# Designing a minibinder for the edge of a redoxin sheet

How does a small protein take hold of a surface that is part backbone and part grease? The edge of a β-sheet offers hydrogen bonds that need precise alignment, while the nonpolar side chains beside it need a partner of matching shape. This site on a redoxin domain-containing protein from Paraburkholderia poses both problems.

Target sequence: MQALAPRDGKPLVINLWATWCAPCQAEMPVLASAQARYPGLNLVFVNQGERRDTVDAFIKALNLRIANSLFDPELSVAKATETTAYPTTLFYDAS

Starting binder, 89 residues: MLTIENVIEKLKKIFEDNGEDVEVDFIKKGKELIVRIKEKDEDEDEDEENYLFYARIRFENGKIKEIKVTYTEPEFGRILYHHLFEFFN

A model of the two together, with the target as the first chain:
């Protein structure tokens, strides 16, 4: 969890998603816009279970402009957070 | 200072404005608040993935410490993100 973002006193927002998840696809432009609008948050996108080249091609195809695009091919974050469905968004306060 | 009751009151107003075809449940469990949304004719389910929207909010020391949200309907996600940042400001 803490390894996903700098310890800079900002809240951490983690979006767990996959390319085959239709609700994830629908919300990603909204989250990308929020990321740009709220620089006081560390908003990270953590792909679940997929390879970098698959994810990068998908993001490019949707013409998304996102920062902090991370990869979790072994589902470590989903396991640690007991997450069984996508999309799932986790918010942690700055402390 | 945030309390579970303050957060429930705010969320009720938000969801009252955004849907008449759904049921919104607020379930207080100690330091946690569960917010879940389903269609009115759907049965209750303990499995969070079967809801239109499911959020678990944990409070500590008068602050929201963690939120975990999942949904099958993106519309509820958009509503939530617009308002959740108020709780962290």
């Amino acid at each position: 969890m803490q390894a996903l973002a700098p310890r800079d006193g900002k809240p951490l927002v983690i979006n767990l998603w996959a390319t085959w998840c239709a609700p994830c696809q629908a919300e990603m432009p909204v989250l990308a816009s929020a990321q740009a609008r709220y620089p006081g948050l560390n908003l990270v996108f953590v792909n679940q279970g997929e390879r970098r080249d698959t994810v990068d091609a998908f993001i490019k195809a949707l013409n998304l402009r996102i920062a902090n695009s991370l990869f979790d091919p072994e589902l470590s974050v989903a396991k640690a957070t007991e997450t069984t469905a996508y999309p799932t968004t986790l918010f942690y306060d700055a402390s | 200072m945030l309390t579970i009751e303050n957060v429930i009151e705010k969320l009720k107003k938000i969801f009252e404005d955004n849907g008449e075809d759904v049921e919104v449940d607020f379930i207080k469990k100690g330091k946690e608040l569960i917010v879940r949304i389903k269609e009115k004719d759907e049965d209750e389910d303990e499995d969070e993935e079967n809801y239109l929207f499911y959020a678990r909010i944990r409070f500590e020391n008068g602050k929201i410490k963690e939120i975990k949200v999942t949904y099958t309907e993106p519309e509820f996600g958009r509503i939530l993100y617009h308002h959740l940042f108020e709780f962290f400001n």

The binder's fourth strand pairs with the target strand bearing Thr89 and Phe91, and its second helix lies across the neighbouring surface. All structures and binding effects here are computed, not measured. Each step modifies the running best, initially the starting design, and is compared with it.

## The second helix

How is binding affected by R78Q?

Prediction: It isn't, really. Arg78, on the binder's second helix, rests against target Val30, and glutamine does the same. Both have methylene groups to offer a nonpolar neighbour, so the charge appears dispensable. The starting design stays.

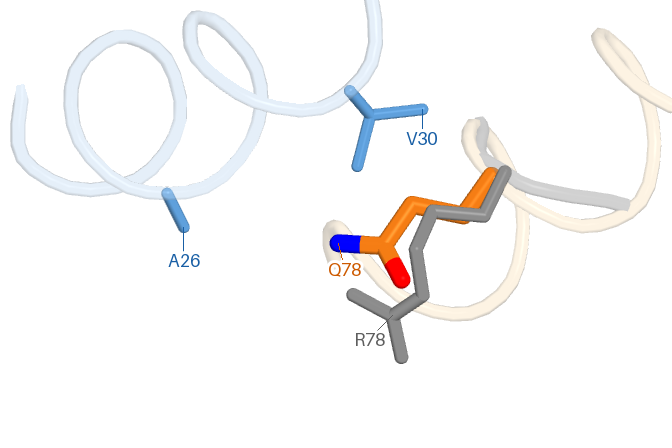
R78Q near target Ala26 and Val30, with the old side chain gray, the new one orange and target residues blue. Each close-up shows one of several predicted models, with close polar atoms joined by dashes; some don't hold up in repeat predictions, and the text doesn't count them.

If we swap in E66D/P74A/R78G, does the binder hold on any differently?

Prediction: Not really; same as before. On the binder's strand, Asp66 meets target Tyr92 as glutamate did. On its helix, Ala74 only grazes target Pro23 and Ala26, where proline sat snugly, and Gly78 lets go of target Val30. Binder Thr70 gains a hydrogen bond to target Thr88, and binder Phe85 reaches target Val13, which may compensate. None of the substitutions is kept.

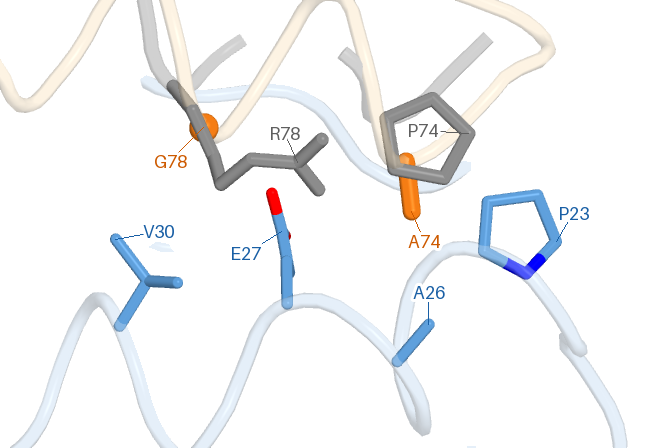
P74A and R78G beside target Pro23, Ala26, Glu27 and Val30.

What does I79L do to affinity?

Prediction: Nothing meaningful. Neither isomer makes lasting contact with the target from this helix position, so moving the side chain's branch point probably goes unnoticed. Ile79 stays.

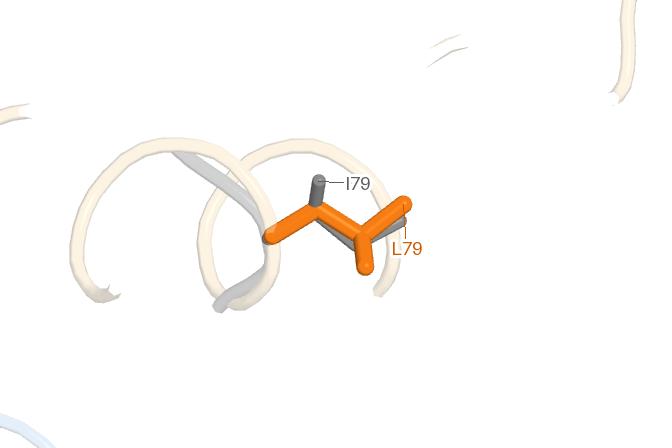
I79L, with no target residue close enough to draw.

## The pairing strand and its neighbours

How does binding respond to K65S?

Prediction: Hardly at all. Lys65, on the binder's strand, forms a salt bridge with target Asp93 and a hydrogen bond with target Ser95. Serine retains only the backbone hydrogen bond to Asp93. Binder Lys63 takes over the salt bridge, which may cushion the loss. The running best is unchanged.

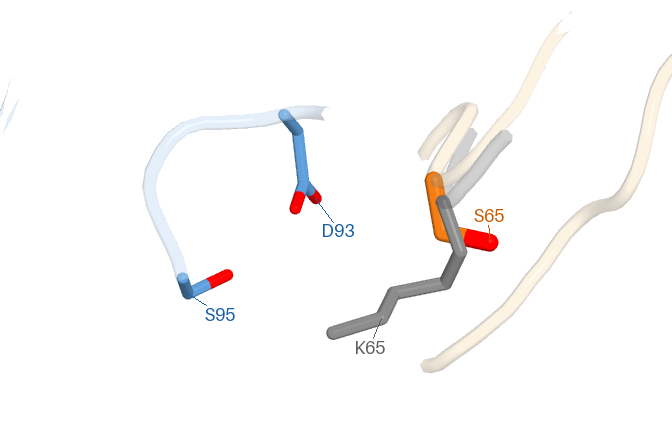
K65S beside target Asp93 and Ser95.

Does the K68T/L84W/F85V variant hold the target any differently?

Prediction: Yes, it holds far less well, and is discarded. Binder Lys68 reaches from the strand to hydrogen-bond with the backbone of target Thr81 and Glu82, lying along Thr83, Thr88 and Leu90. The shorter threonine keeps only Leu90. On the binder's helix, Trp84 meets target Tyr38 and Leu41 where leucine met Phe91, and Val85 merely brushes target Tyr38 where phenylalanine covered both it and Leu41. Any of these changes could be costly, and this step cannot separate them.

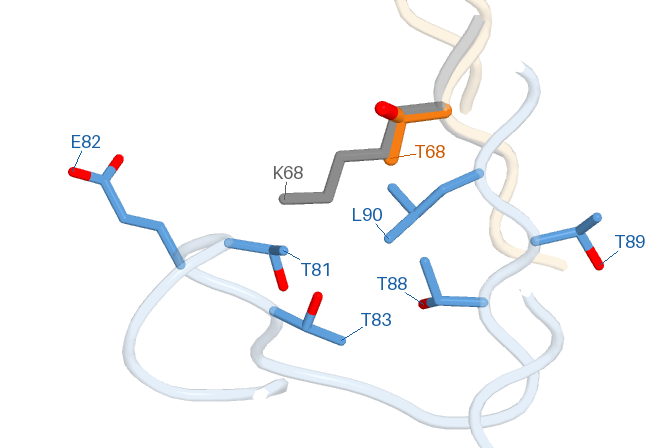
K68T among target Thr81, Glu82, Thr83, Thr88, Thr89 and Leu90.

What does Y71F do to the binder's affinity?

Prediction: Raises it, giving a new running best. Tyr71, on the binder's strand, lies against target Glu27 and Pro87 and hydrogen-bonds to the glutamate. Phenylalanine gives up that bond, keeps both neighbours and adds target Pro23. Farther off, binder Phe85 gains target Val13 and Leu31, and binder Asn89 meets target Tyr38. A hydroxyl must shed water to enter an interface, and perhaps this one's hydrogen bond does not repay the cost.

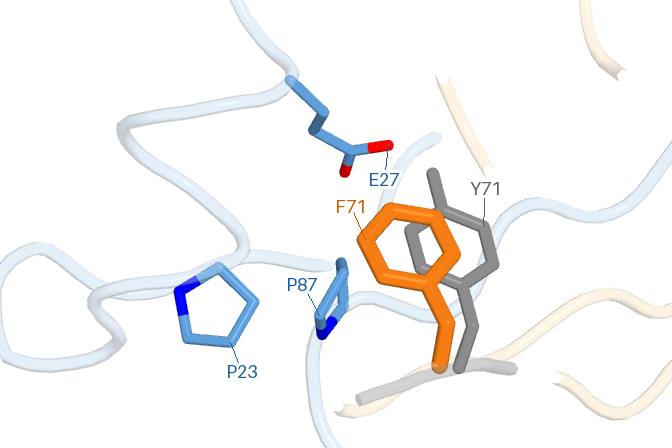
Y71F with target Pro23, Glu27 and Pro87.

How is binding affected by N89H?

Prediction: It stays about level. At the binder's C-terminus, histidine leans on target Tyr38 just as asparagine does. The ring brings no evident advantage and is not adopted.

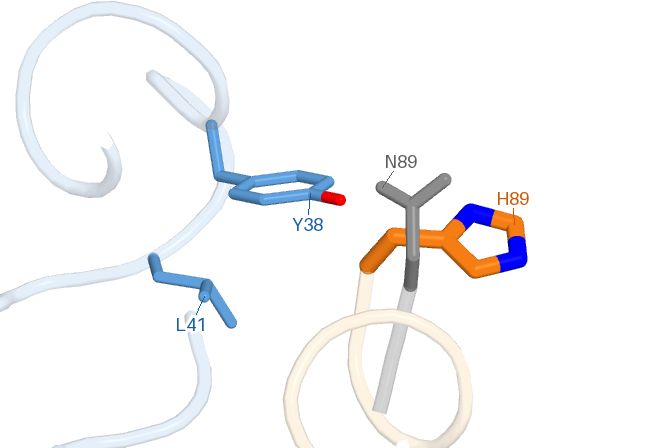
N89H near target Tyr38 and Leu41.

If we swap in I67V, does the hold change?

Prediction: Not really. Binder residue 67 pairs its backbone with target Phe91 and also nestles against it. Valine, one carbon smaller and likewise well suited to a strand, does both jobs, although binder Phe85 slips away from target Val13. Ile67 stays.

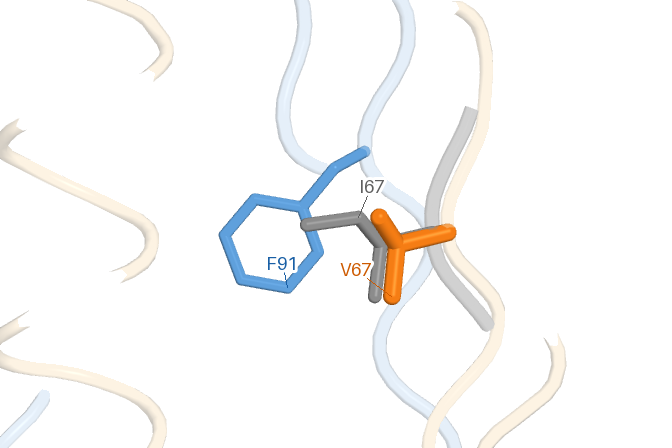
I67V against target Phe91.

## Behind and around the contact face

What does F15L do to affinity?

Prediction: Raises it, and Leu15 joins Phe71 in the running best. Neither side chain at this position in the binder's first helix has a stable contact with the target, so the contacts do not explain the gain. An adjustment within the binder's own fold is one possibility.

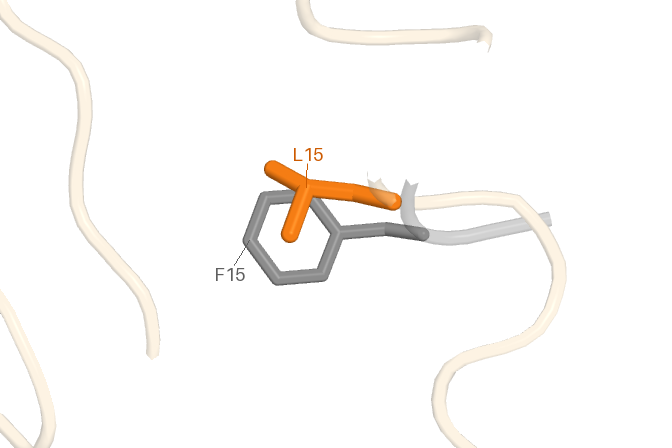
F15L, with no target residue within drawing range.

How does K63R affect binding?

Prediction: Very little. Lys63, early in the binder's pairing strand, scarcely reaches target Asp93 in the running best, whereas arginine forms a salt bridge with it. Water competes for such charges, which may be why the new pair earns nothing. Lys63 is retained.

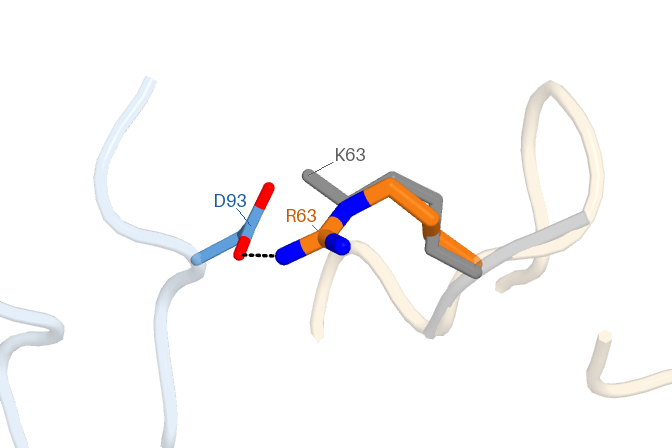
K63R beside target Asp93.

Does the binder hold on any differently with D47E?

Prediction: No, much as before. This binder loop residue gains a methylene and keeps its charge, and neither version engages the target. The substitution is left behind.

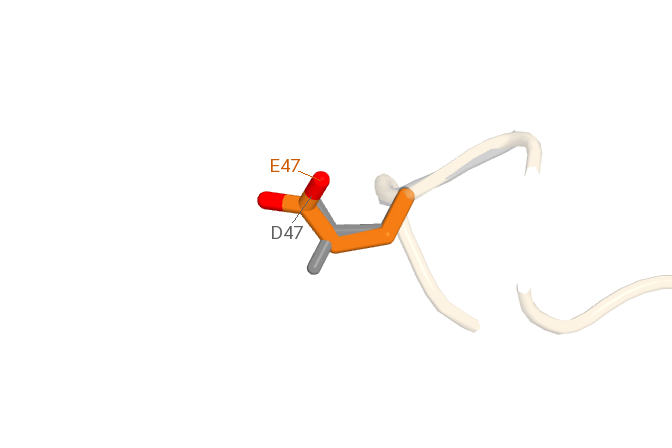
D47E, with no target residue near enough to show.

## Where strand and helix meet the target

What does F71V do to affinity?

Prediction: Nothing meaningful; it holds steady. Valine only skims target Pro23, Glu27 and Pro87, which the ring contacts fully. Along the strand, binder Val69 settles against target Thr89, and binder Thr70 moves its hydrogen bond from target Pro87 to Thr88. An aromatic ring thus seems optional here, though Phe71 stays.

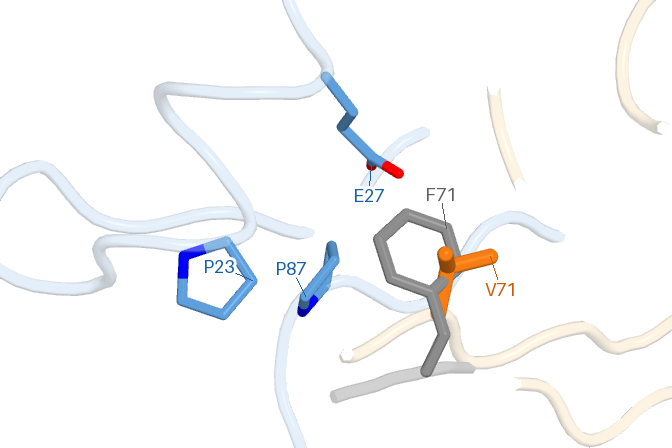
F71V with target Pro23, Glu27 and Pro87.

How is binding affected by N89R?

Prediction: It isn't, appreciably. Arginine at the binder's terminus loses most of asparagine's contact with target Tyr38. Together with the histidine result, this suggests that the position contributes little. Asn89 remains.

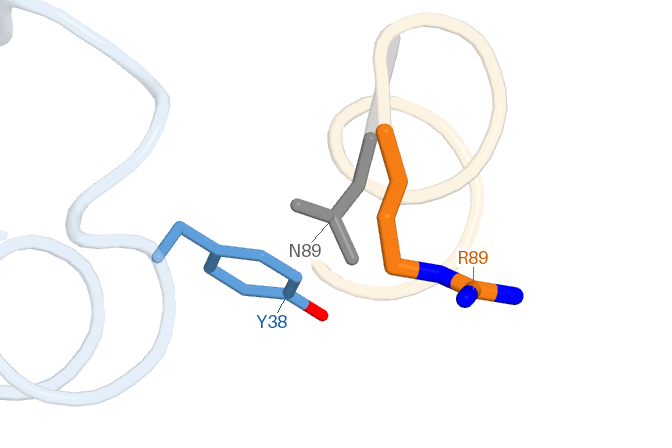
N89R near target Tyr38.

If we swap in I67M, is the target held any differently?

Prediction: Not really. Flexible methionine preserves the backbone pairing and the close fit with target Phe91. Elsewhere, changes may cancel: for example, binder Glu86 gains a salt bridge to target Arg37, while binder Lys65 loses its bridge to target Asp93. Ile67 stays.

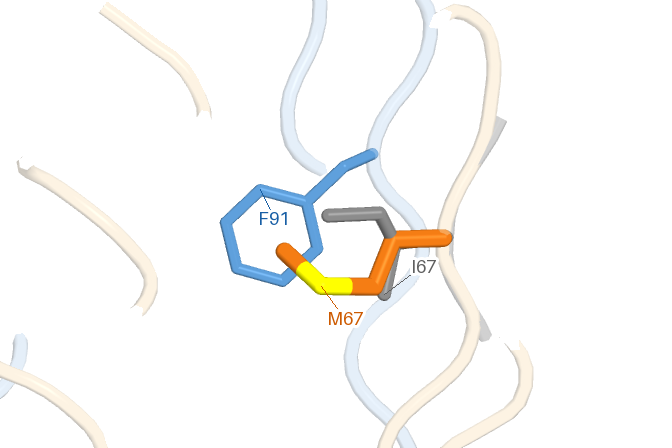
I67M against target Phe91.

What does F71R do to the binder's affinity?

Prediction: Lowers it. Arginine leaves target Pro23 and Glu27 and hardly reaches Pro87. Binder Thr70 also loses its hydrogen bond to that proline's backbone, and binder Phe85 parts from target Leu31. No salt bridge forms despite the nearby glutamate. Since valine is tolerated with little contact, the trouble is probably a long, charged side chain among prolines, more than the missing ring. Phe71 is kept.

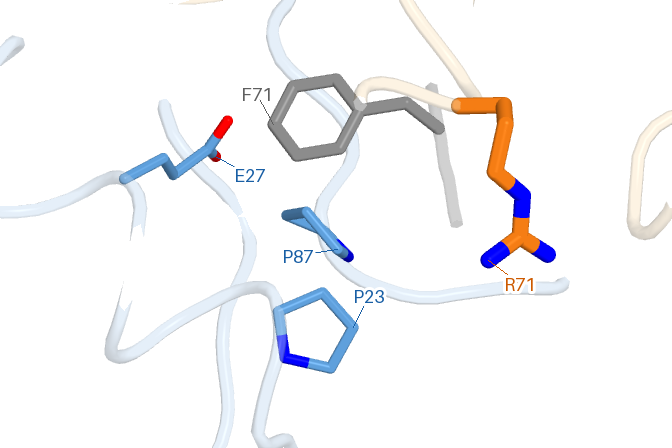
F71R with target Pro23, Glu27 and Pro87.

How is binding affected by P74K?

Prediction: Negatively, by a wide margin. Pro74, early in the binder's second helix, fits against target Pro23 and Ala26, while lysine finds no steady partner. Binder Phe71 also loses target Pro23, binder Tyr81 loses target Val30, and binder His82 loses a hydrogen bond to target Tyr38. Alanine is tolerated here in the earlier combination, so lysine's length or charge is a likelier cause than the absence of proline. Pro74 stays.

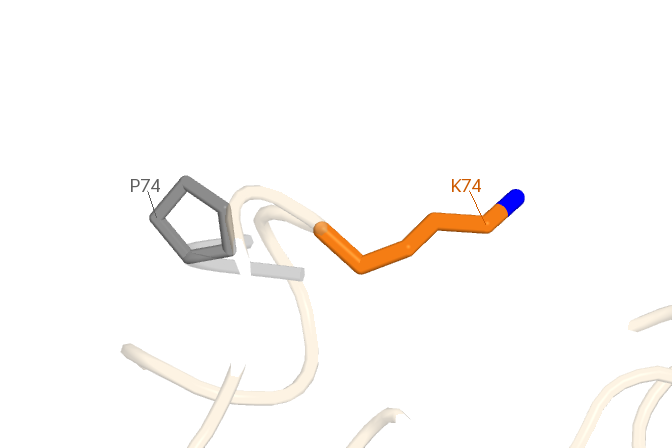
P74K, with the old binder laid onto the new pose and no target residue close enough to draw.

Does the I67Y variant hold on any differently?

Prediction: Yes, its hold weakens. Tyrosine keeps both the backbone pairing and the contact with target Phe91, but the binder's helix residues Tyr81 and Leu84 lose that ring, even as binder Ile64 gains it. The hydrogen bond from binder His82 to target Tyr38 also disappears. With valine and methionine both acceptable, tyrosine's rigid bulk plausibly crowds the helix away. The substitution is dropped.

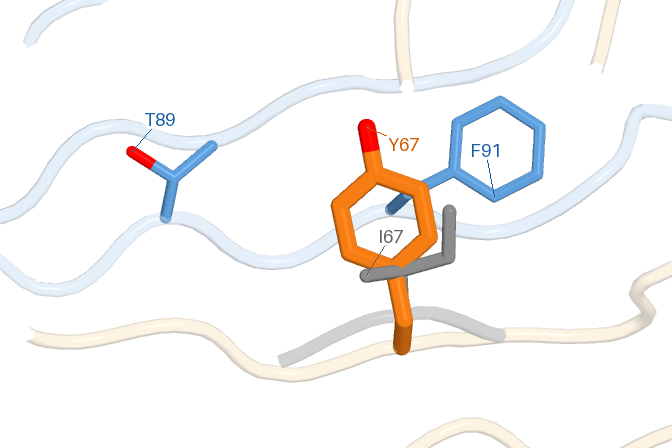
I67Y beside target Thr89 and Phe91.

What does K65L/R78I/F85I do to affinity?

Prediction: Raises it, and all three substitutions enter the running best. On the binder's strand, Leu65 stays against target Asp93 and keeps their backbone bond, giving up the salt bridge and the bond to target Ser95. On its helix, Ile78 offers target Val30 a wholly nonpolar partner. Binder Ile85 retains target Tyr38, Leu41 and Phe91, but lacks phenylalanine's reach to Val13, Leu31, Ala34 and Leu43. Binder Val69 now touches target Phe91, and binder His82 settles against target Tyr38. The surfaces may fit better overall, but no single substitution can be credited.

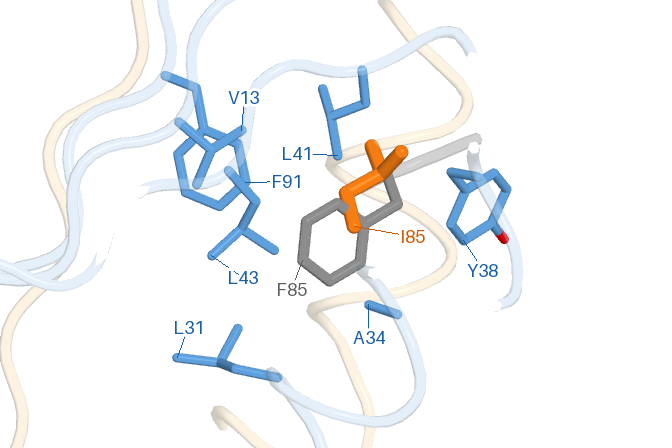
F85I among target Val13, Leu31, Ala34, Tyr38, Leu41, Leu43 and Phe91.

## The whole interface

The best design overall carries F15L/K65L/Y71F/R78I/F85I. It is predicted to bind far better than the start, and its interface is modelled with confidence.

Final sequence: MLTIENVIEKLKKILEDNGEDVEVDFIKKGKELIVRIKEKDEDEDEDEENYLFYARIRFENGKILEIKVTFTEPEFGIILYHHLIEFFN

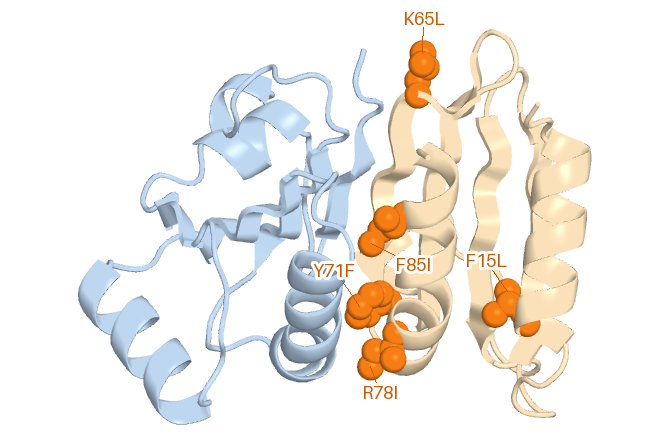
The final complex, with the target pale blue, the binder pale orange and side chains that differ from the start as orange spheres.

So what does this target want? The predictions favor a strand whose backbone at binder positions 65, 67 and 69 pairs with target Asp93, Phe91 and Thr89. Beside it belongs a helix that surrounds target Phe91 with largely nonpolar side chains, here binder Tyr81, Leu84, Ile85 and Phe88.

On the binder, they favor a moderately sized nonpolar residue at 67, a nonpolar one such as phenylalanine or valine at 71, and a compact one such as proline at 74. Leu65, Ile78 and Ile85 are supported as a set, and Leu15 helps without direct contact. Lys68 and Leu84 are prudent to keep, although their replacement is tested only in combination.

The predictions argue against tyrosine at 67, arginine at 71, lysine at 74 and the K68T/L84W/F85V combination. They give little reward for an added salt bridge to target Asp93, and favor instead well-fitted nonpolar side chains around an intact strand pairing.